Exploring a minibinder interface with a Nitrospirota PBS lyase

The starting design was a 63-residue minibinder that laid two helices against its target, a PBS lyase from Nitrospirota (possibly a single domain of it). All structures and binding changes here came from a computational model, and none was measured.

Target sequence: MSRYDGDSILRCPFCDSPIEEPKEIMGRFGNTFNGGGCICGAAYVYDRSGHNMGDAYVDVLSLACDGDLDKAWSMTPDEDYEILELTYNTRSHKFGREAVSRGRPSPGFVFVRLKINKDD

Starting binder sequence: NKRIELLEEFIEKIRRAARFYARYIRISLERGEIDSAKSLIRRFEKVVPYEIEEFIEKLEELN

Backbone model:
């Protein structure tokens, strides 16, 4: 069953390329999450429940660092990466506005892209 | 002293991990997402024993 069998295709907020359906990934300590990667190098994690978005932030940063937790722990927000949380409408299959502070849970994606410069 | 250097590296790694998890725990609490905050605390609890084991192994390699 394809998530994209209609008019809507989810696209990366950083590069506008189509993204694939999140797949189950196992973390270092046995936790599982649903995520993927974009051709631009961004990583994303999907939380269907909306109750575990804090876990999604941790998982997406781990994924962006290829599971290198020491690297993830050492990074500074806005200096070393850009991160974006978007709500997801399960009926329309579209992203909503960036959700920074919410009163109730909603399915959502967290996208992260590590900042790249010439010295990298 | 190499053993003391290993201890300092271990402590600094724990400090970085604590700061990292605390950042997202704080965000969860600010948003009223208590279950997410609890989950993140439990994830940090798993980091400490893992890093302790890594530290002990490195100390044993110096012997």
């Amino acid at each position: 069953m394809s998530r994209y069998d209609g008019d809507s295709i989810l696209r990366c907020p950083f590069c506008d390329s189509p993204i694939e359906e999140p797949k189950e990934i196992m973390g270092r300590f046995g936790n599982t999450f649903n995520g993927g990667g974009c051709i631009c190098g961004a990583a994303y994690v999907y939380d269907r429940s909306g109750h575990n978005m804090g876990d999604a932030y941790v998982d997406v940063l781990s994924l962006a660092c290829d599971g290198d937790l020491d690297k993830a722990w050492s990074m500074t927000p806005d200096e070393d990466y850009e991160i974006l949380e978007l709500t997801y409408n399960t009926r329309s299959h579209k992203f909503g506005r960036e959700a920074v502070s919410r009163g109730r849970p909603s399915p959502g994606f967290v996208f992260v892209r590590l900042k790249i410069n010439k010295d990298d | 002293n190499k053993r003391i250097e290993l201890l300092e590296e271990f402590i600094e790694k724990i400090r970085r991990a604590a700061r990292f998890y605390a950042r997202y725990i704080r965000i969860s609490l600010e948003r009223g997402e208590i279950d997410s905050a609890k989950s993140l605390i439990r994830r940090f609890e798993k980091v400490v024993p893992y890093e302790i084991e890594e530290f002990i192994e490195k100390l044993e390699e110096l012997n």

On the binder's first helix, K13, R16, A17, F20 and Y21 gathered around target W73, while F20 and Y24 covered target V58 and L61. On the second, L40 touched target G54, D55 and V58, R43 paired with target D55 and D59, and K46, V47 and Y50 rested against target F29. Each step made replacements in the parent, meaning the best design so far, and was compared with it.

In the first step, K13W+F20L left a much weaker predicted binder. Binder K13 had touched target D70 and W73, and F20 had nestled among target V58, L61, A72 and W73. The variant could not be placed reliably, so any loss from the smaller leucine could not be separated from that of the bulky tryptophan.

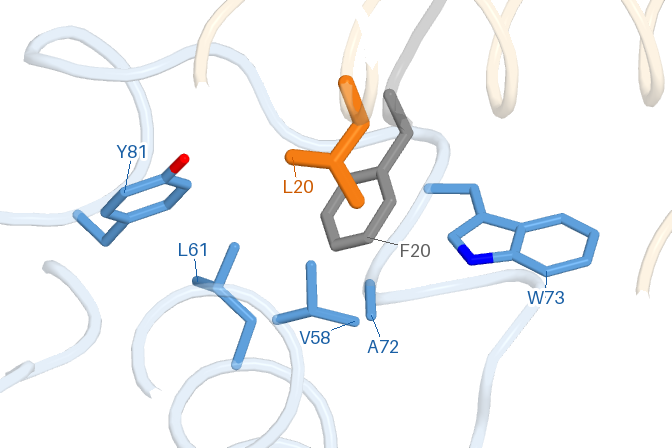
F20L is shown with target V58, L61, A72 and W73, with the old side chain gray, the new one orange and target residues blue. Here and below, any dashes link polar atoms that lie close in one sampled model; some don't hold up in repeat predictions, and the text doesn't count them.

Y21A+S36A sharply weakened predicted affinity. Binder Y21 lost its hold on target W73, and position 36 gave up a hydrogen bond to the backbone of target G54, merely grazing H51, N52 and D55. Alanine offers neither a ring nor a hydroxyl, so either replacement could have mattered.

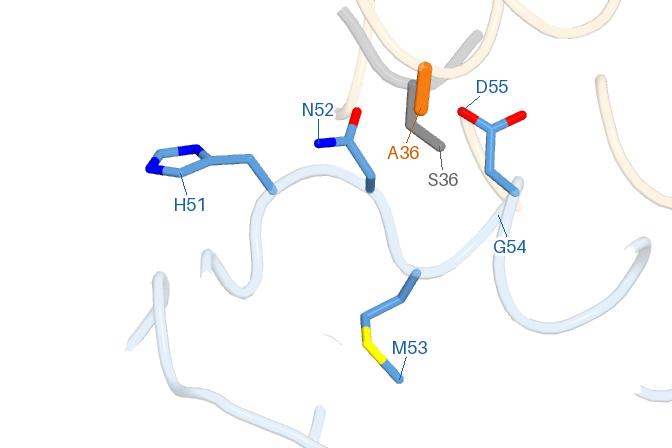
S36A is shown beside target H51 through D55.

Relative to the parent, A17L+S39K seemed to disfavor complex formation. Binder position 39 switched its hydrogen bond from target D55 to N52. L17 still touched target W73, but binder R16 and Y21 no longer did, perhaps because leucine crowded them.

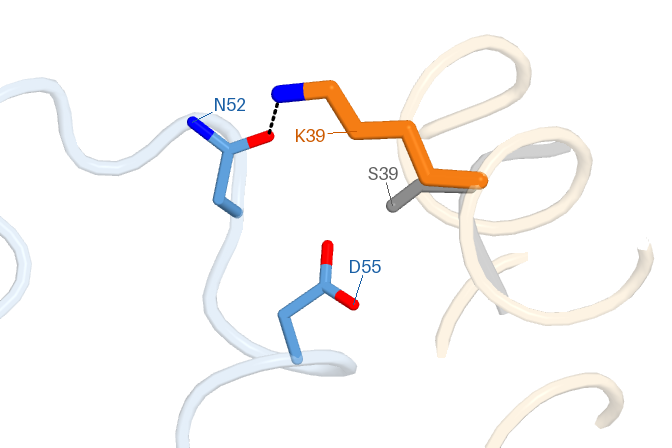
S39K is shown with target N52 and D55.

Y21H+Y50F was about neutral for predicted binding. Binder H21 stayed against target W73, while F50 kept target F29 and added R28. Both replacements retained a flat ring, which may explain the tolerance.

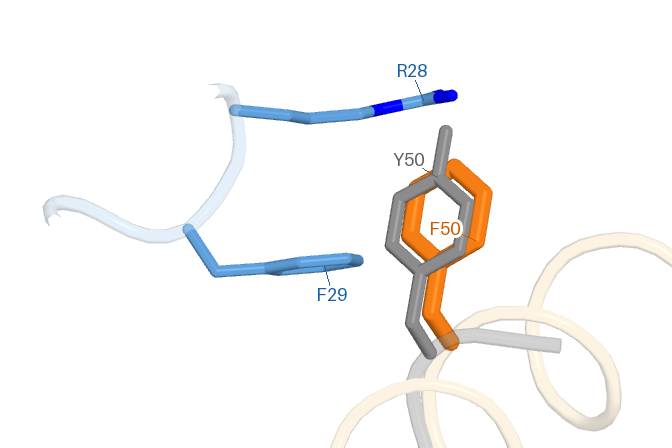
Y50F is shown with target R28 and F29.

With R16W+A17Y, computed affinity fell steeply. Binder R16 had lain against target W73 and hydrogen-bonded to S74, with little A17 also meeting W73. No trustworthy pose emerged, and two large rings may simply not have fitted there.

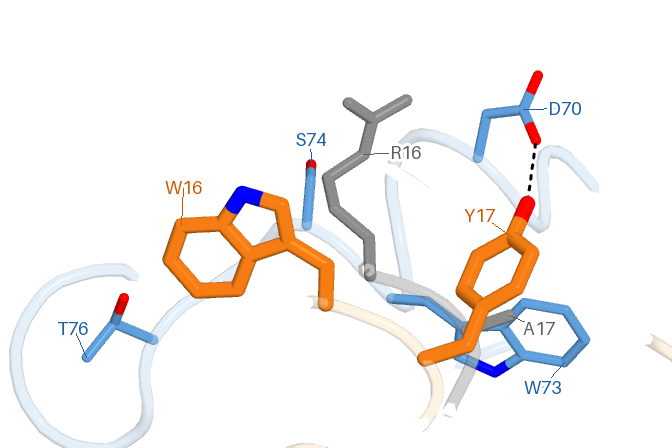
R16W+A17Y is shown with target D70, W73, S74 and T76.

Given S36N+E54K, the complex was expected to be about as stable as before, although the pose changed. Binder position 36 lost its bond to target G54 and only brushed F29. Binder position 54 had no consistent contact with either charge.

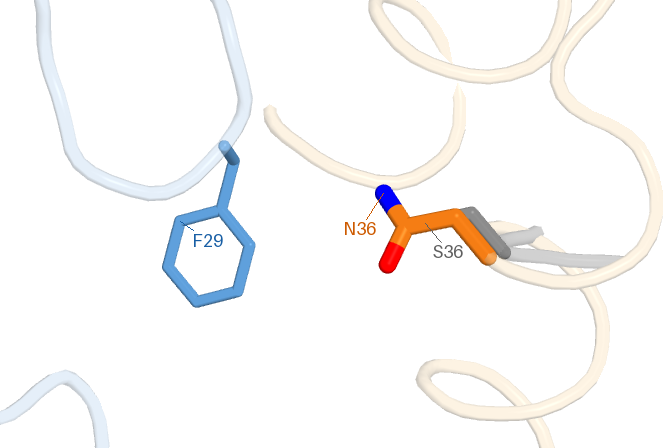
S36N is shown near target F29, with the old binder laid onto the new pose.

Y50S+E54K produced a stronger predicted binder and became the parent. Binder positions 50 and 47 let go of target F29, and K54 made no lasting contact. Meanwhile, binder loop residue E33 settled against target N52 and M53, hydrogen-bonding to the M53 backbone. The binder may have reseated, but neither replacement could be credited alone.

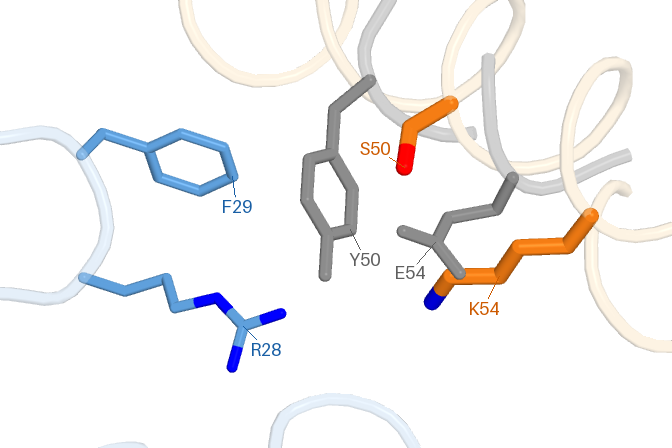
Y50S+E54K is shown with target R28 and F29.

F20I+K46S greatly reduced predicted affinity. Binder I20 kept target W73 but lost V58, L61 and A72, and S46 lost target F29. Binder K13 also came away from target D70 and W73. As with leucine earlier, a smaller aliphatic side chain may have failed to span the hydrophobic patch, though neither was tested alone.

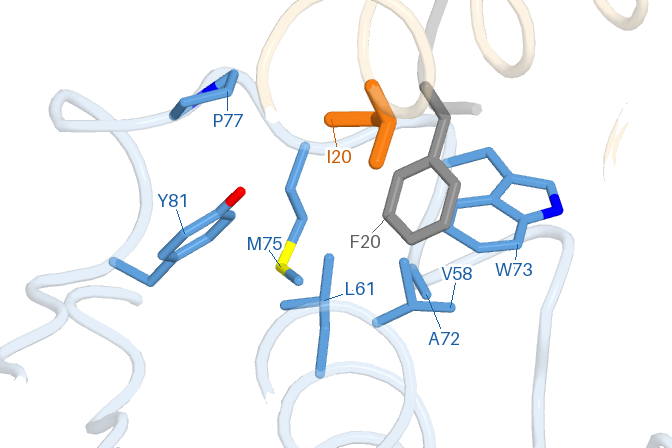
F20I is shown with target V58, L61, A72 and W73.

Y24F+L40Y appeared to strongly disfavor the complex, and the pose shifted. Binder position 24 left target Y57, L61 and its hydrogen-bond partner Y81, keeping V58 and meeting F29, N31 and L69. Y40 lost the leucine's seat on target G54, D55 and V58, and the salt bridge from binder R31 to target E85 broke. Tyrosine may have been too large for that seat.

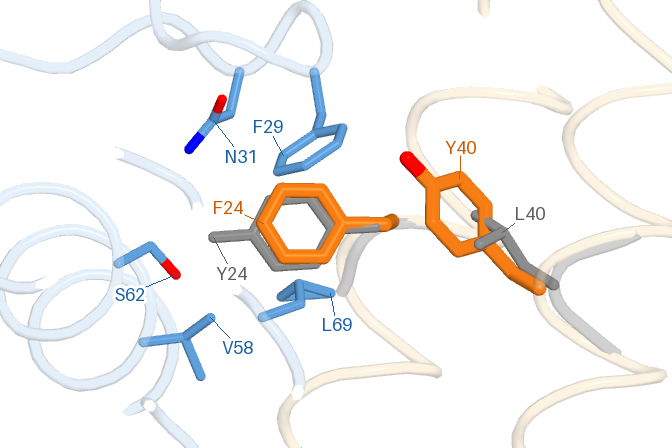
Y24F+L40Y is shown with target F29, N31, V58 and L69, with the old binder laid onto the new pose.

R23I+K46T was essentially binding-neutral in the model. Binder I23 rested on target P77 as arginine had, while T46 made only glancing contact with target F29. Neither positive charge seemed essential.

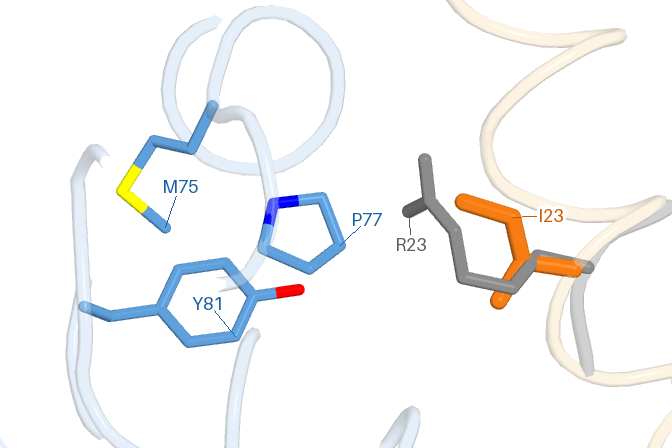
R23I is shown with target M75, P77 and Y81.

For K46I+V47T, predicted affinity rose, and the pair was carried forward. Binder I46 stayed on target F29, a natural partner for a nonpolar side chain, and T47 stayed on target W73. New hydrogen bonds joined binder Y21 to target W73 and binder S36 to target N52, though S36 lost one to the D55 backbone. Which replacement helped remained open.

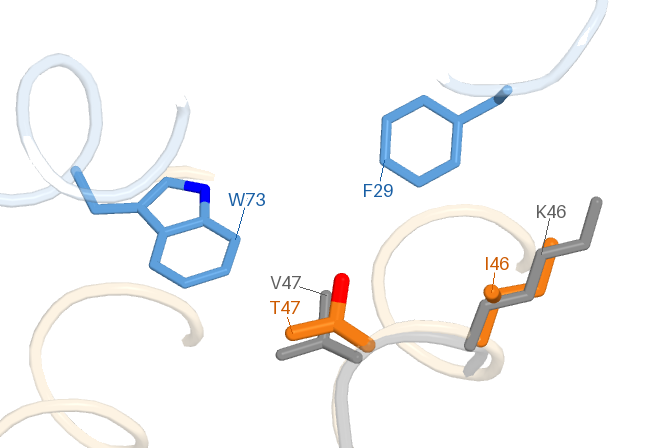
K46I+V47T is shown with target F29 and W73.

Once the binder acquired R16Y+Y21D, the modelled complex was far less stable and had no dependable pose. Binder R16 had touched target W73 and S74, and Y21 had both packed against and hydrogen-bonded to W73. Aspartate, short and charged, was probably a poor substitute for that ring, and an aromatic residue at 16 again accompanied a large loss.

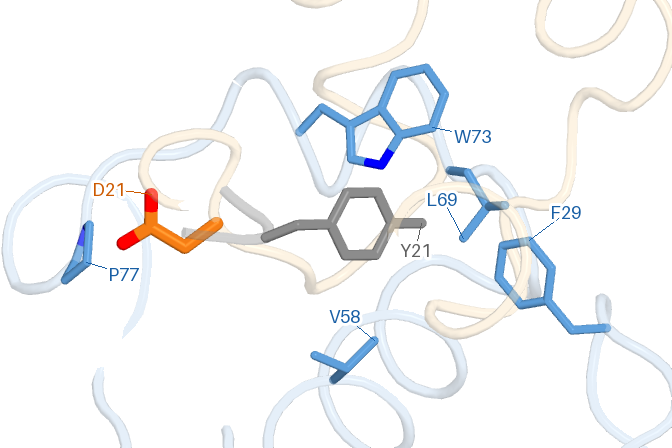
Y21D is shown with target V58, L69 and W73, with the variant laid onto the earlier design's pose.

Y24F+S36N left a roughly equal predicted binder. Binder F24 lost the bond to target Y81 but kept Y57, V58 and L61. N36 hydrogen-bonded to target D55 and the M53 and G54 backbone, while binder E33 gave up its bond to M53. The hydroxyl at 24 thus looked dispensable, pointing to L40Y as the likelier cause of the earlier large loss.

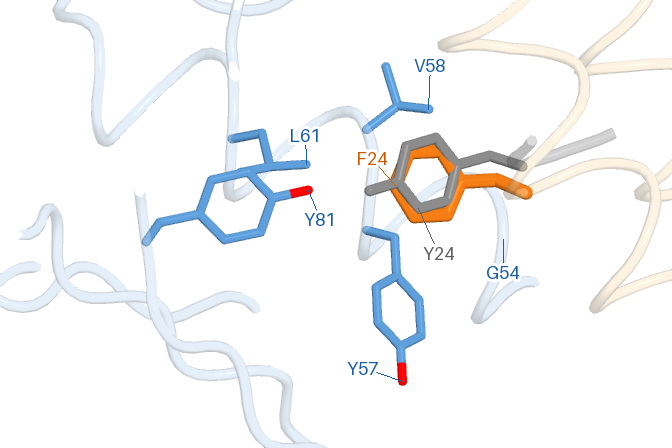
Y24F is shown with target Y57, V58, L61 and Y81.

I27M+E60R improved predicted affinity and gave the next parent. Binder I27 had made no steady contact, whereas the longer, flexible methionine reached target Y57. Binder R16 also regained its bond to target S74. Position 60 stayed off the interface, but removing an acid and adding a base could have suited this acidic target, so the credit was unresolved.

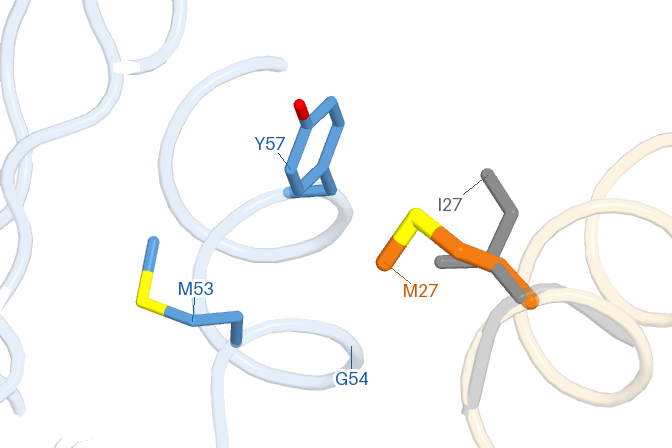
I27M is shown with target M53, G54 and Y57.

Against this parent, F20P+Y24F seemed to disfavor complex formation severely, and no reliable pose was found. Both binder rings had covered target V58 and L61. Since Y24F had been tolerated before, proline was the likelier cause, as it removes the ring at 20 and tends to disrupt helices.

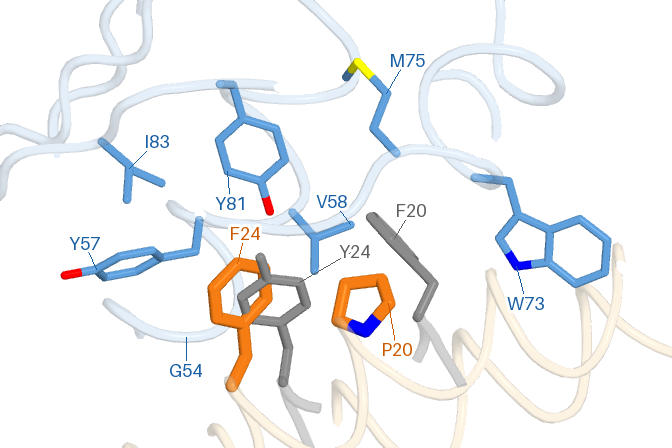
F20P+Y24F is shown with target Y57, V58, W73 and Y81.

K13E+A17G was a loss for predicted binding. Binder K13 had formed a salt bridge with target D70, and glutamate put a like charge there instead. G17 scarcely reached target W73, and binder R16 and Y21 lost their hydrogen bonds. A new salt bridge from binder K54 to target D70 apparently did not compensate.

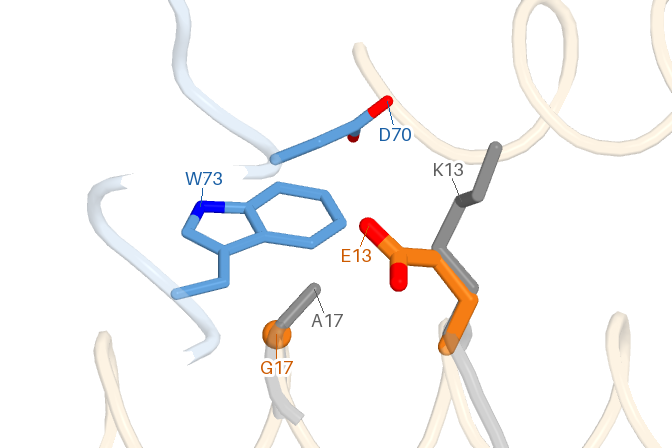
K13E+A17G is shown with target D70 and W73.

Y24F+S36N, tried on the newer parent, again left computed affinity about level. Binder F24 kept its hydrophobic contacts without the bond to target Y81. N36 bonded to the backbone of target M53, G54 and D55, perhaps offsetting the bonds lost by binder Y21 and E33.

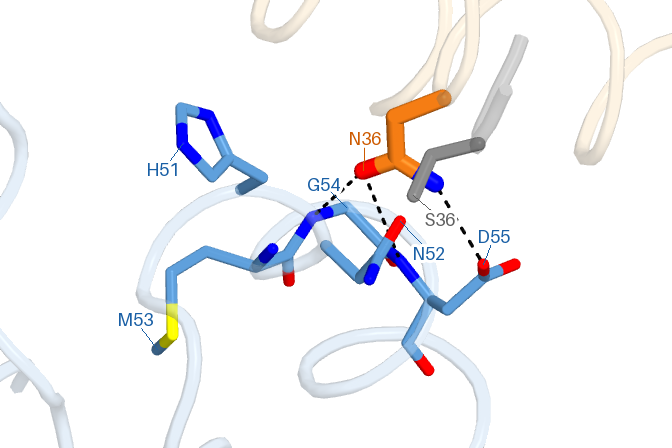
S36N is shown beside target H51 through D55.

The best design carried Y50S+E54K, K46I+V47T and I27M+E60R. It was predicted to bind far better than the start, with a confidently modelled interface.

Final binder sequence: NKRIELLEEFIEKIRRAARFYARYIRMSLERGEIDSAKSLIRRFEITVPSEIEKFIEKLRELN

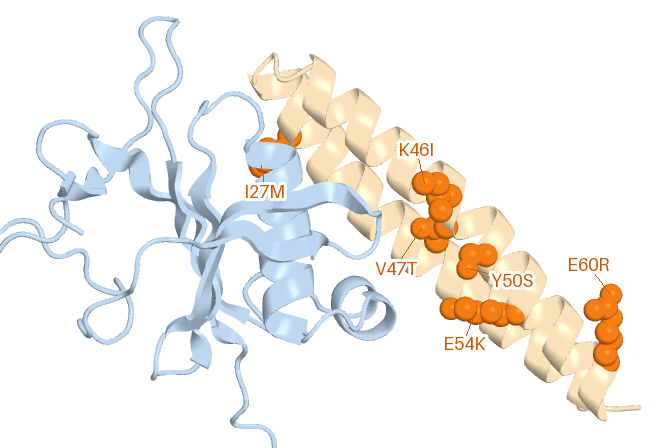
The final complex is shown with the target pale blue, the binder pale orange and side chains that differ from the start as orange spheres.

Because replacements came in pairs, preferences at single positions remained inferences. The predictions favored a binder that covered target W73 and the Y57, V58 and L61 patch, using phenylalanine at 20, rings at 21 and 24, alanine at 17 and leucine at 40. Methionine at 27 and isoleucine at 46 were compatible extensions toward target Y57 and F29, while the ring at 50 was dispensable.

Around that core, the favored designs kept binder K13, R31 and R43 opposite target acids, R16 beside target S74, and hydrogen-bonding side chains at 33, 36 and 39 along target N52 through D55. The predictions argued against added bulk at 13, 16, 17 or 40, losing the ring at 20 or 21, proline in the first helix, and an acid at 13 facing target D70.